Biochemist: One tryptophan stands out on this target, lying in a loop beside the binding site with its broad aromatic face available to a partner. The target is a histidine phosphatase family protein from a Flavobacteriales bacterium, and the binder is a 65-residue helical minibinder.

Target sequence: MRTLYIVRHAKSSWADVGMRDFDRPLNERGLHDAPKMARLFSARNEAVDLLVSSPANRAISTARFFAGELGNAAVQEEQGIYLADVRTLMSIIGKLPDTANHVMIFGHNPGLSELVEHLADGRLGDLPTCAIVRIDLQVESWQEVVTGTGTMAWWDTPKKD

Starting binder sequence: QKAFSQMTPLQQLFYLALMRIMEYAKNNPEARRRYAKYAARAQNIGLVTDDDLEYLQWALKRIKR

Computed backbone of the complex, before any changes:
């Protein structure tokens, strides 16, 4: 059995119209939500063997808060996750190292929302920023992951306040 | 109905992204249907959300393929 945690990056800033989308930082709300959600995740005492993130500023910044709460785990950057569609996300998942049983990925909508529907029953609709979804996959290797091999174990989102 | 200079940065970026997508969609009926929701929001720019703009950024990457 393999575990996939799917995280949509925390809320980002649109204040600088001239900035490249790749470079947009977390906004004030995102800087509040990301460490909060990382702490809530850490309190679950669930294993994570590998963190993989889109290299876009908003995604890697979110991932670094999680890495810090998980004992300063390293975050692997994967360019293909940046604004990826489901087909690309499935390809990336299929190439994850089989030495990692519990993988957390950080990415973007709509691709992540569609990925959840693709792997499990997908009753969540559009994931809000900094949502965390745990999917348990009944496979012996990542390359065996296909449509419907997952069961959604739980999900969580930031609360306003 | 708002002048462009009176829009927030979110609204300005949404409008610019939508204009690029609409030009692409002129000759693509499937794309016109896919993006019709966002064309309607350009007529009432106050309803535009962060998620709308993130979707359009994702879409712009697709139409360059």
């Amino acid at each position: 059995m393999r575990t996939l945690y799917i995280v949509r990056h925390a809320k980002s800033s649109w204040a600088d119209v001239g900035m490249r989308d790749f470079d947009r930082p977390l906004n004030e709300r995102g800087l509040h939500d990301a460490p909060k959600m990382a702490r809530l995740f850490s309190a679950r005492n669930e294993a994570v063997d590998l963190l993989v993130s889109s290299p876009a500023n908003r995604a890697i910044s979110t991932a670094r808060f999680f890495a810090g709460e998980l004992g300063n785990a390293a975050v692997q950057e994967e360019q293909g996750i940046y604004l990826a569609d489901v087909r690309t996300l499935m390809s990336i998942i299929g190439k994850l190292p089989d030495t990692a049983n519990h993988v957390m990925i950080f990415g973007h909508n709509p691709g992540l929302s569609e990925l959840v529907e693709h792997l499990a029953d997908g009753r969540l609709g559009d994931l809000p920023t900094c949502a965390i979804v745990r999917i348990d996959l009944q496979v012996e290797s990542w390359q065996e992951v296909v449509t419907g091999t997952g069961t959604m174990a739980w999900w969580d989102t930031p609360k306003k306040d | 109905q708002k002048a462009f200079s009176q829009m927030t940065p979110l609204q300005q970026l949404f409008y610019l992204a939508l204009m690029r997508i609409m030009e692409y969609a002129k000759n693509n009926p499937e794309a016109r249907r896919r993006y019709a929701k966002y064309a309607a929001r350009a007529q009432n720019i106050g309803l535009v959300t962060d998620d709308d703009l993130e979707y359009l950024q994702w879409a712009l990457k697709r139409i360059k393929r």

Structural biologist: That tryptophan is the target's Trp14. The binder's helix 1 reaches it with Leu10 and Leu13, and helix 3 with Leu53, Glu54 and Gln57. Helix 3 also sets Asp50 against the target's Lys11, sets Asp51 and Glu54 against its Arg8, and runs on to Leu83 and Pro110. Every structure and every binding outcome we discuss is a computer prediction, not a measurement.

Biochemist: Start with the charges, then. Asp51, on helix 3, forms a salt bridge with the target's Arg8, while Arg65, in the end loop, has no steady contact. I was wondering whether you might tell me if changing Asp51 to Trp and Arg65 to Gln makes this a weaker binder.

Structural biologist: Yes, a much weaker binder than the baseline is predicted, and the model finds no dependable placement for it. Tryptophan is bulky and uncharged, so it probably cannot replace aspartate's pairing with arginine.

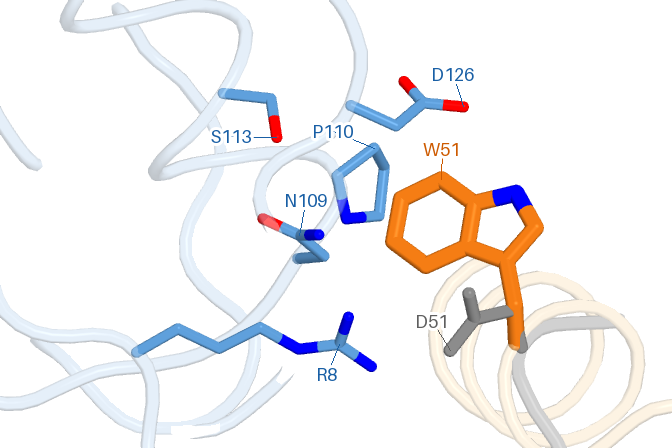
Asp51 to Trp on the binder (old side chain gray, new one orange), laid onto the earlier pose, with target residues including Arg8, Pro110 and Asp126 in blue. In every panel, a dashed line is a polar contact in that particular model; the text goes by what most predictions agree on, which may be fewer bonds.

Biochemist: True or false: Asp50 to Gln with Asp51 to Asn strengthens binding to the target. These helix 3 neighbors pair with the target's Lys11 and Arg8 respectively.

Structural biologist: False; binding is predicted to get far weaker, with no trustworthy interface. Asparagine is nearly the same size as aspartate, so lost negative charge is the likelier problem, though the two mutations can't be separated.

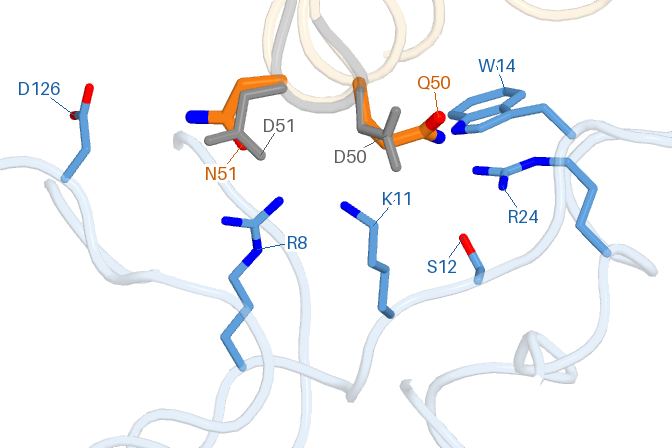
Asp50 to Gln and Asp51 to Asn, laid onto the earlier pose, near target residues Arg8, Lys11 and Trp14.

Biochemist: I'm thinking about three mutations together: Leu10 to Phe, Gln11 to Glu and Trp58 to Tyr. Leu10 packs on the target's Trp14, and Gln11 touches nothing steadily. Trp58 packs on Leu83, Asp85 and Pro110 and hydrogen-bonds to the backbone of Leu83 and Ala84. Worth it?

Structural biologist: Probably, yes. A gain in binding is predicted, so this candidate becomes the baseline. Phe10 still covers Trp14, and Tyr58 keeps the packing but loses the hydrogen bonds. An aromatic ring at 10 plausibly suits Trp14, but nothing here isolates which mutation helps.

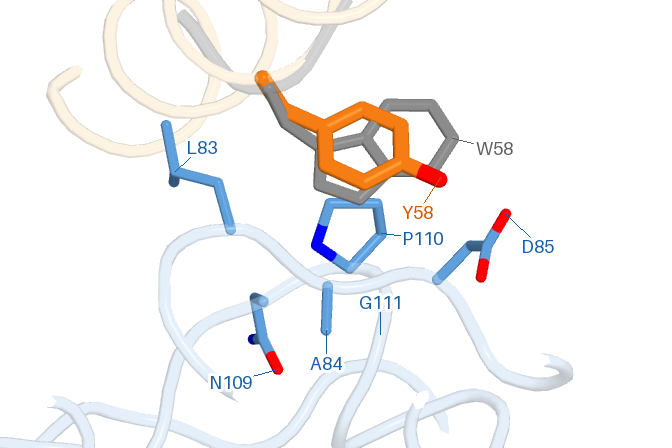
Trp58 to Tyr, near target residues Leu83, Asp85 and Pro110.

Biochemist: From that baseline, I was wondering whether Glu11 to Gln, Tyr58 to Glu and Lys61 to His make a weaker binder. Glu11 has no steady contact, Tyr58 packs on the target's Leu83, Asp85 and Pro110, and Lys61 on its Tyr82 and Leu83.

Structural biologist: Yes, far weaker by prediction, and the binder has no settled position. Glutamate at 58 would put a negative charge near the target's Asp85, a plausible source of repulsion.

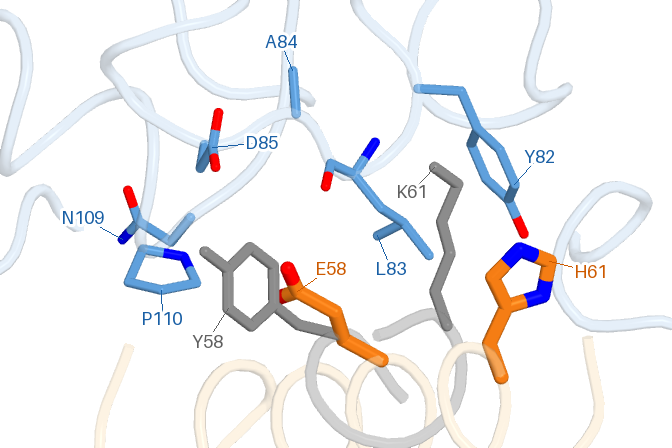
Tyr58 to Glu and Lys61 to His, near target residues Tyr82, Leu83 and Asp85.

Biochemist: True or false: Glu54 to Arg with Arg62 to Lys strengthens binding. Glu54 forms a salt bridge with the target's Arg8 and packs on Trp14; Arg62 hydrogen-bonds to the backbone of Leu83.

Structural biologist: False; a large loss is predicted, and no reliable contacts remain to read. Arg62 to Lys keeps its positive charge, whereas arginine at 54 would face another arginine, so like-charge repulsion is a reasonable suspect.

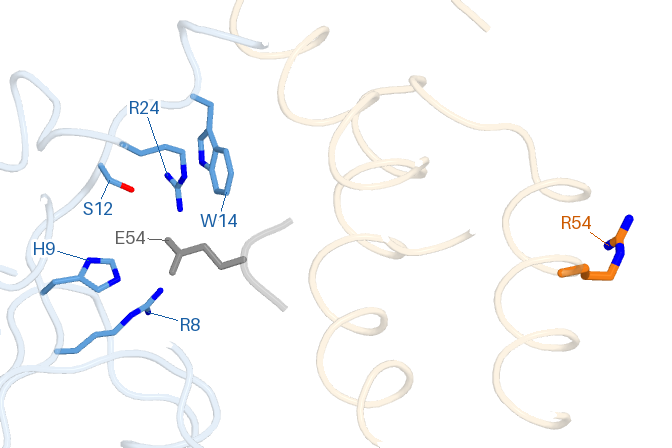
Glu54 to Arg, laid onto the earlier pose, near target residues Arg8, His9 and Trp14.

Biochemist: I'm thinking about Tyr58 to Val and Arg62 to Met. Tyr58 lies against the target's Leu83, Asp85 and Pro110, and Arg62 bonds to the Leu83 backbone. Worth it?

Structural biologist: Probably not; binding is predicted to fall steeply, again without a well-defined complex. Valine is much smaller than tyrosine and methionine cannot replace arginine's polar contact, so either mutation could contribute.

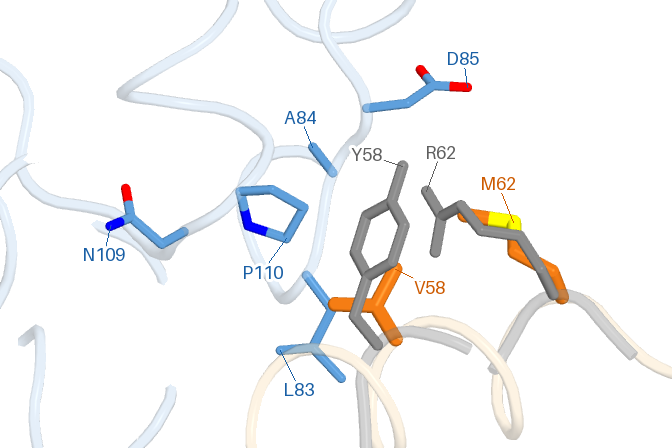
Tyr58 to Val and Arg62 to Met, near target residues Leu83, Asp85 and Pro110.

Biochemist: I was wondering whether Asp51 to Glu plus Glu54 to Lys makes a weaker binder. Both original residues pair with the target's Arg8, and Glu54 also packs on Trp14.

Structural biologist: Yes, a much weaker one is expected, with its placement unresolved. Glu51 preserves the charge but is longer; Lys54 reverses the charge near Arg8, which looks like the greater liability. This candidate can't prove that.

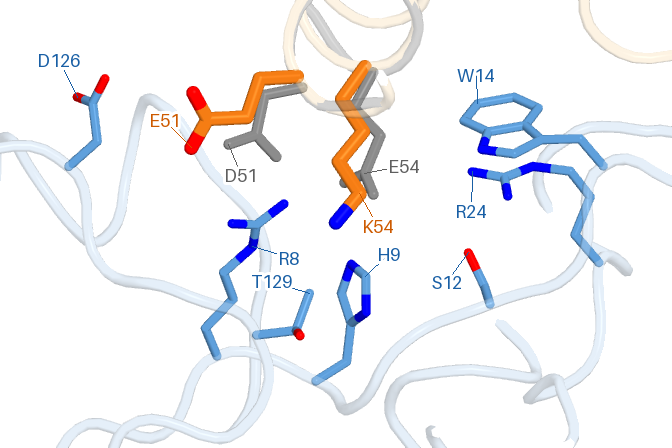
Asp51 to Glu and Glu54 to Lys, laid onto the earlier pose, near target residues Arg8, Trp14 and Asp126.

Biochemist: True or false: Asp50 to Leu, Glu54 to Lys and Tyr58 to Val strengthen binding. That alters the partners of the target's Lys11 and Arg8, along with the tyrosine on Leu83, Asp85 and Pro110.

Structural biologist: False; binding is predicted to be far weaker, and no interface can be trusted. Two acids facing basic residues disappear along with an aromatic ring, so the loss is unsurprising but can't be divided among them.

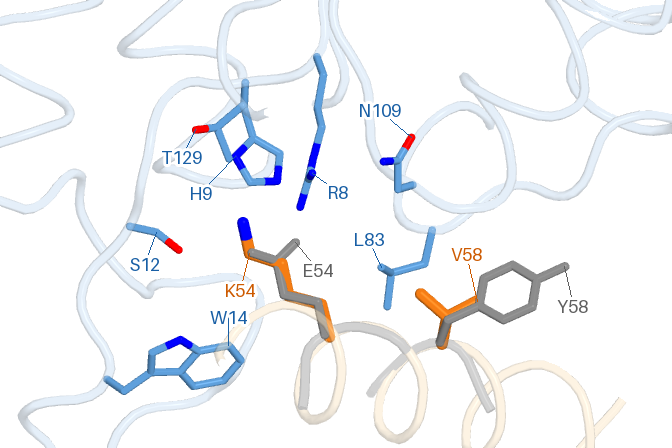
Glu54 to Lys and Tyr58 to Val, laid onto the earlier pose, near target residues Arg8, Trp14 and Leu83.

Biochemist: I'm thinking about Leu53 to Ile, Glu54 to Tyr and Tyr58 to Phe. Leu53 packs on Trp14, Glu54 pairs with Arg8 and touches Trp14, and Tyr58 packs on Leu83, Asp85 and Pro110. Worth it?

Structural biologist: Probably not; a large drop is predicted, and the model can't place the binder firmly. Ile53 and Phe58 are modest changes, while Tyr54 gives up the charge opposite Arg8. That makes position 54 a suspect, not a verdict.

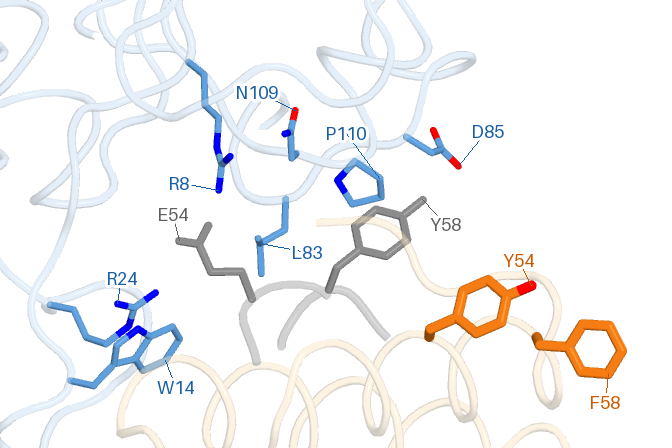
Glu54 to Tyr and Tyr58 to Phe, laid onto the earlier pose, near target residues Arg8, Trp14 and Pro110.

Biochemist: I was wondering whether Asp50 to Trp with Tyr58 to Trp gives a weaker binder. Asp50 pairs with the target's Lys11, and the second mutation restores the original residue at 58, where Tyr58 now packs on Leu83, Asp85 and Pro110.

Structural biologist: Yes, far weaker by prediction, with no clear docking arrangement. Since the starting design tolerates Trp58, the lost acid at 50 is a natural suspect, although the surrounding sequence has changed too.

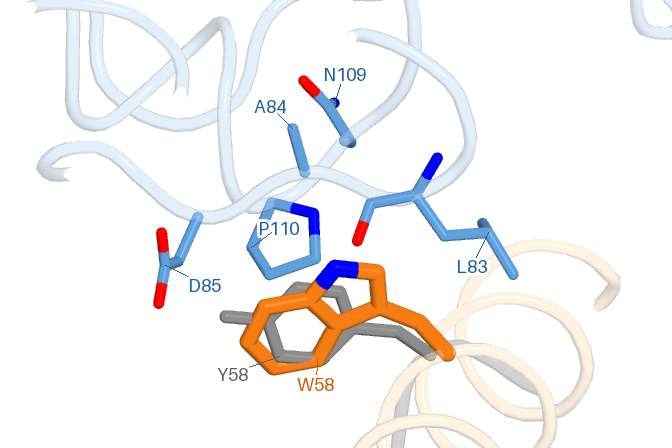
Tyr58 to Trp, laid onto the earlier pose, near target residues Leu83, Asp85 and Pro110.

Biochemist: True or false: Leu16 to Phe plus Asp51 to Arg strengthens binding. Leu16, on helix 1, only grazes the target's Val17, while Asp51 holds its salt bridge with Arg8.

Structural biologist: False; binding is predicted to weaken greatly, and the complex is undefined. Arginine at 51 would oppose the target's arginine, so charge repulsion probably matters, but Phe16 isn't cleared.

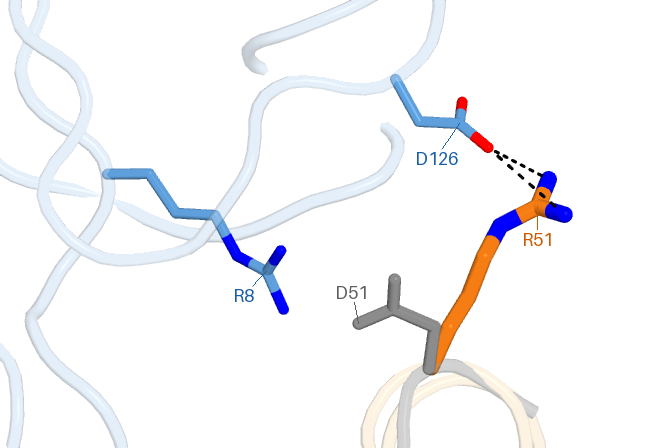
Asp51 to Arg, near target residues Arg8 and Asp126.

Biochemist: I'm thinking about Leu13 to Val and Gln57 to Tyr. Leu13 packs on Trp14 and Val17; Gln57 packs on Trp14 and Asp21. Worth it?

Structural biologist: Probably not; a large loss is predicted, though the interface is readable this time. Both new residues keep their predecessors' contacts, but the binder shifts, Glu54 leaves Trp14 and Lys61 leaves Tyr82. The bulkier Tyr57 may force that shift.

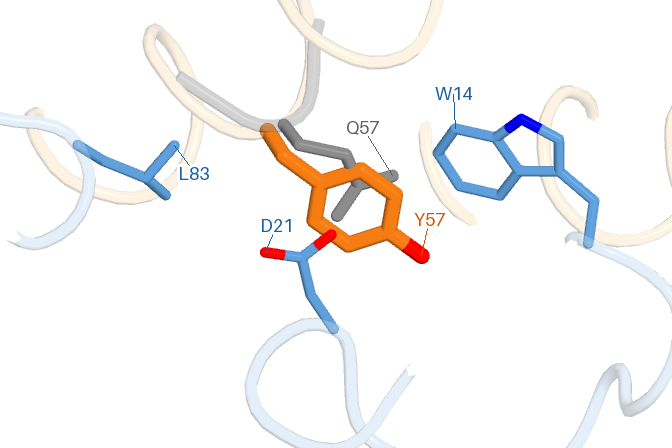
Gln57 to Tyr, near target residues Trp14, Asp21 and Leu83.

Biochemist: I was wondering whether Leu13 to Asn with Lys61 to His makes a weaker binder. Leu13 again covers Trp14 and Val17, and Lys61 lies on Tyr82 and Leu83.

Structural biologist: Not weaker; stronger, by prediction, and it becomes the baseline. Asn13 keeps the packing and its side chain hydrogen-bonds to the backbone of Trp14 and Gly18, while His61 retains both of its contacts. Glu54 also pairs with Arg24 and Tyr55 packs on Asn109, though Asp51 now sits near the like-charged Asp126 and Arg62 loses its bond to Leu83. Asn13's added polar contacts are a plausible reason for the gain, but His61 shares the credit.

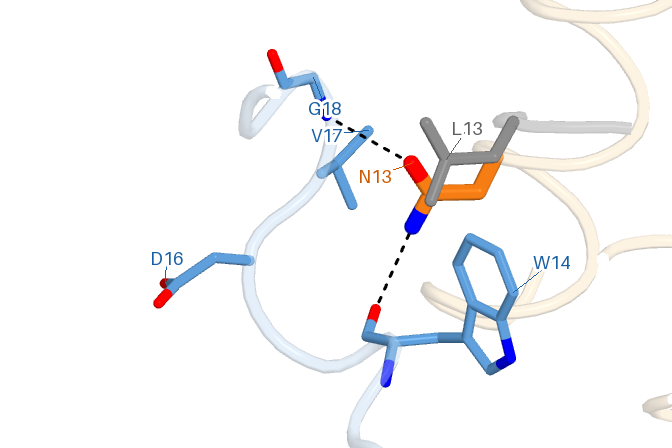
Leu13 to Asn, near target residues Trp14, Val17 and Gly18.

Biochemist: True or false: Leu53 to Ile and Tyr58 to Phe, without any change at 54, strengthen binding. Leu53 still packs on Trp14, and Tyr58 on Leu83, Asp85 and Pro110.

Structural biologist: False; binding is predicted to get weaker, though not drastically. Ile53 and Phe58 keep the old contacts, but Gln57 no longer packs on Trp14. That loss may contribute; the contacts don't say which mutation causes it.

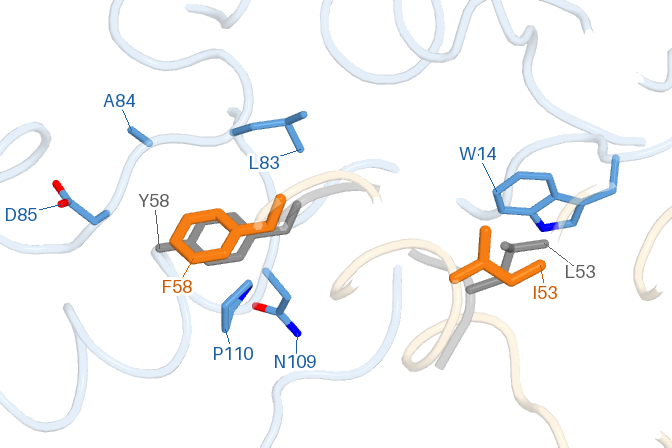
Leu53 to Ile and Tyr58 to Phe, near target residues Trp14, Leu83 and Pro110.

Biochemist: I'm thinking about Pro9 to Leu, Asp50 to Gln and His61 to Arg. Pro9 packs on Ala15 and Val17, Asp50 pairs with Lys11, and His61 lies on Tyr82 and Leu83. Worth it?

Structural biologist: Probably not; binding is predicted to fall sharply, with no stable solution. Gln50 again removes the charge opposite Lys11, a likely handicap, but the other two mutations remain possible causes.

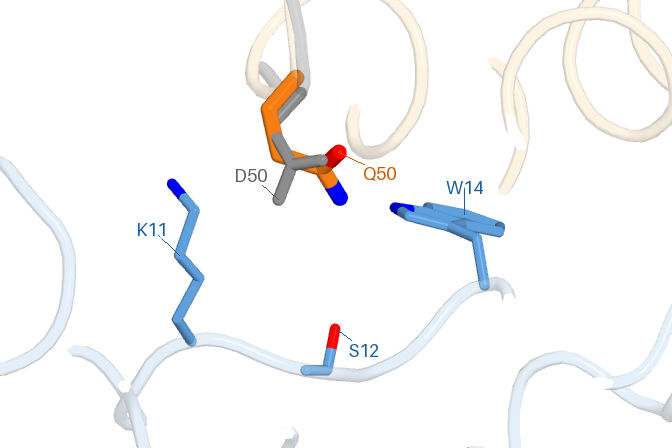
Asp50 to Gln, laid onto the earlier pose, near target residues Lys11, Ser12 and Trp14.

Biochemist: I was wondering whether Phe10 to Tyr, Tyr55 to Lys and Arg62 to Tyr make a weaker binder. Phe10 packs on Trp14. Tyr55 packs on Asn109 and Pro110 and hydrogen-bonds to Asp126, and Arg62 now forms a salt bridge with Asp85.

Structural biologist: Yes, much weaker by prediction. Tyr10 stays on Trp14 and Tyr62 hydrogen-bonds to the backbone of Leu83 and Asp85, but Lys55 keeps only a marginal contact with Asp126. Pro9 also leaves Val17, and Asn13 loses Gly18. Losing the aromatic ring at 55 is one plausible cause.

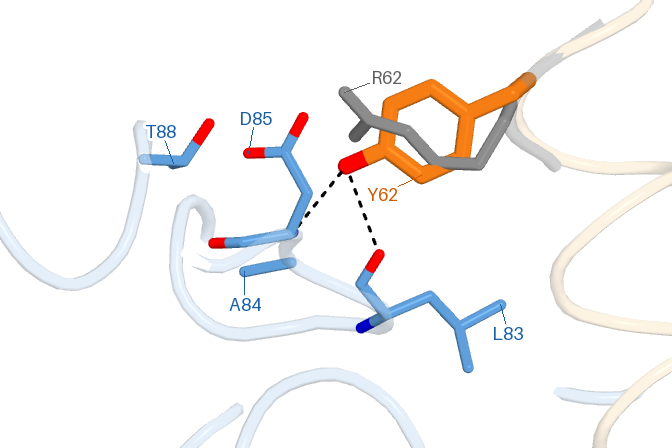
Arg62 to Tyr, near target residues Leu83, Asp85 and Thr88.

Biochemist: True or false: Glu54 to Val, Tyr55 to Thr and Arg62 to Ala strengthen binding. Glu54 pairs with Arg8 and Arg24 and hydrogen-bonds to His9 and Ser12; Tyr55 and Arg62 have the roles just described.

Structural biologist: False; a severe loss is predicted, and the complex can't be placed. The replacements are smaller and remove two charges, so the interface probably loses both polar pairing and packing.

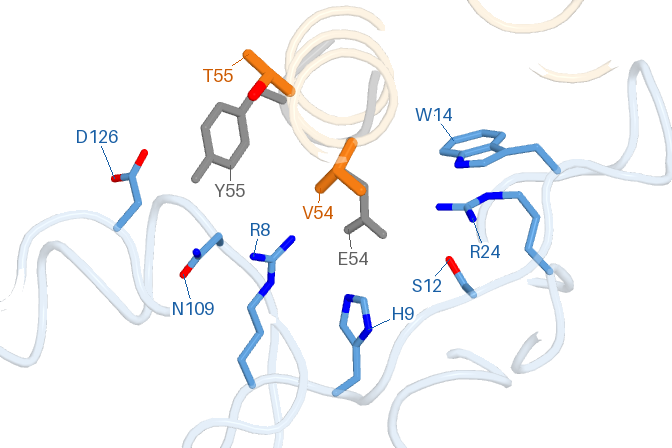
Glu54 to Val and Tyr55 to Thr, laid onto the earlier pose, near target residues Arg8, Asn109 and Asp126.

Biochemist: I'm thinking about two mutations away from the interface: Ile21 to Met on helix 1 and Arg41 to Lys on helix 2. Neither original residue touches the target steadily. Worth it?

Structural biologist: Probably, yes. A gain is predicted, and this candidate becomes the baseline. The new residues don't touch the target either. Asp51 moves out of Asp126's vicinity, but Glu54 loses its pairing with Arg24, so the contacts don't clearly explain the gain.

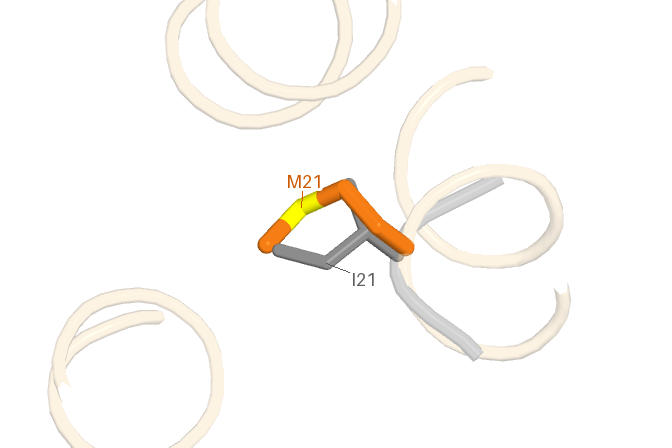
Ile21 to Met on the binder, with no target residue close enough to be drawn.

Biochemist: I was wondering whether Gln12 to Glu and Glu54 to Thr make a weaker binder. Gln12 packs on Val17, while Glu54 pairs with Arg8 and hydrogen-bonds to His9 and Ser12.

Structural biologist: Yes, far weaker by prediction. Glu12 stays on Val17. Thr54 finds Asp21, Arg24 and Leu83 instead, and Gln57 loses its packing on Asp21. Uncharged threonine cannot form the salt bridge with Arg8, which probably costs more than its new contacts return.

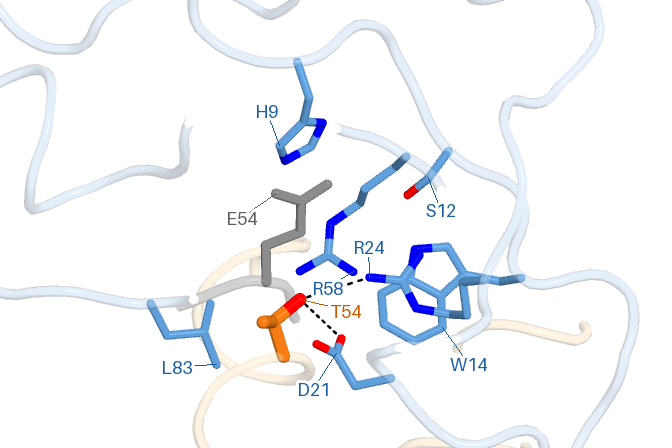
Glu54 to Thr, near target residues His9, Asp21 and Arg24.

Biochemist: So which sequence stands at the end?

Structural biologist: The baseline with Met21 and Lys41 remains the overall best, and it is predicted to bind far better than the starting design. It carries Phe10, Glu11, Asn13, Met21, Lys41, Tyr58 and His61.

Final binder sequence: QKAFSQMTPFEQNFYLALMRMMEYAKNNPEARRRYAKYAAKAQNIGLVTDDDLEYLQYALHRIKR

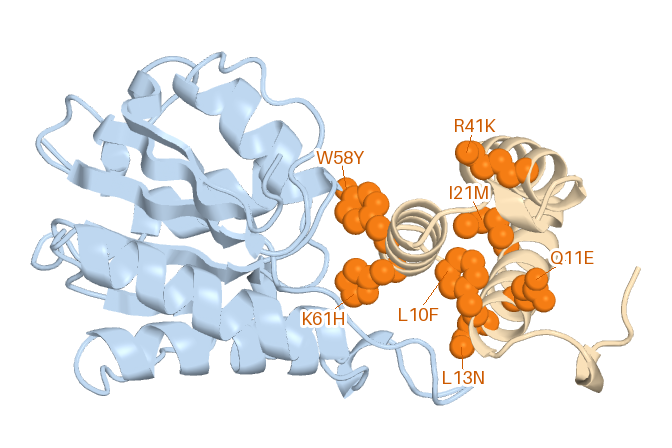
The whole final complex, with the target pale blue, the binder pale orange and the side chains that differ from the start shown as orange spheres.

Biochemist: What does this target want from a binder?

Structural biologist: The predictions favor acids on helix 3 facing the target's basic patch: Asp50 near Lys11 and Trp14, Asp51 and Glu54 at Arg8. Every replacement tried at these positions fares far worse, always alongside another mutation. Neutral or positive side chains there look best avoided, and even Asp51 to Glu has no support.

Around Trp14, they favor Phe10 and Leu53 for packing, with Asn13 adding polar contacts to the loop backbone. Gln57 looks better left alone than enlarged to tyrosine. Toward Leu83 and Pro110, Tyr58 is the safest choice: valine, glutamate and phenylalanine all appear in weaker candidates, and tryptophan's case is unsettled. Tyr55 and Arg62 are also worth keeping, for Asn109, Pro110 and Asp126 and for Asp85 respectively, while His61 suits Tyr82 and Leu83. Since these mutations came in groups, their separate contributions remain uncertain, as does the reason for the gain with Met21 and Lys41.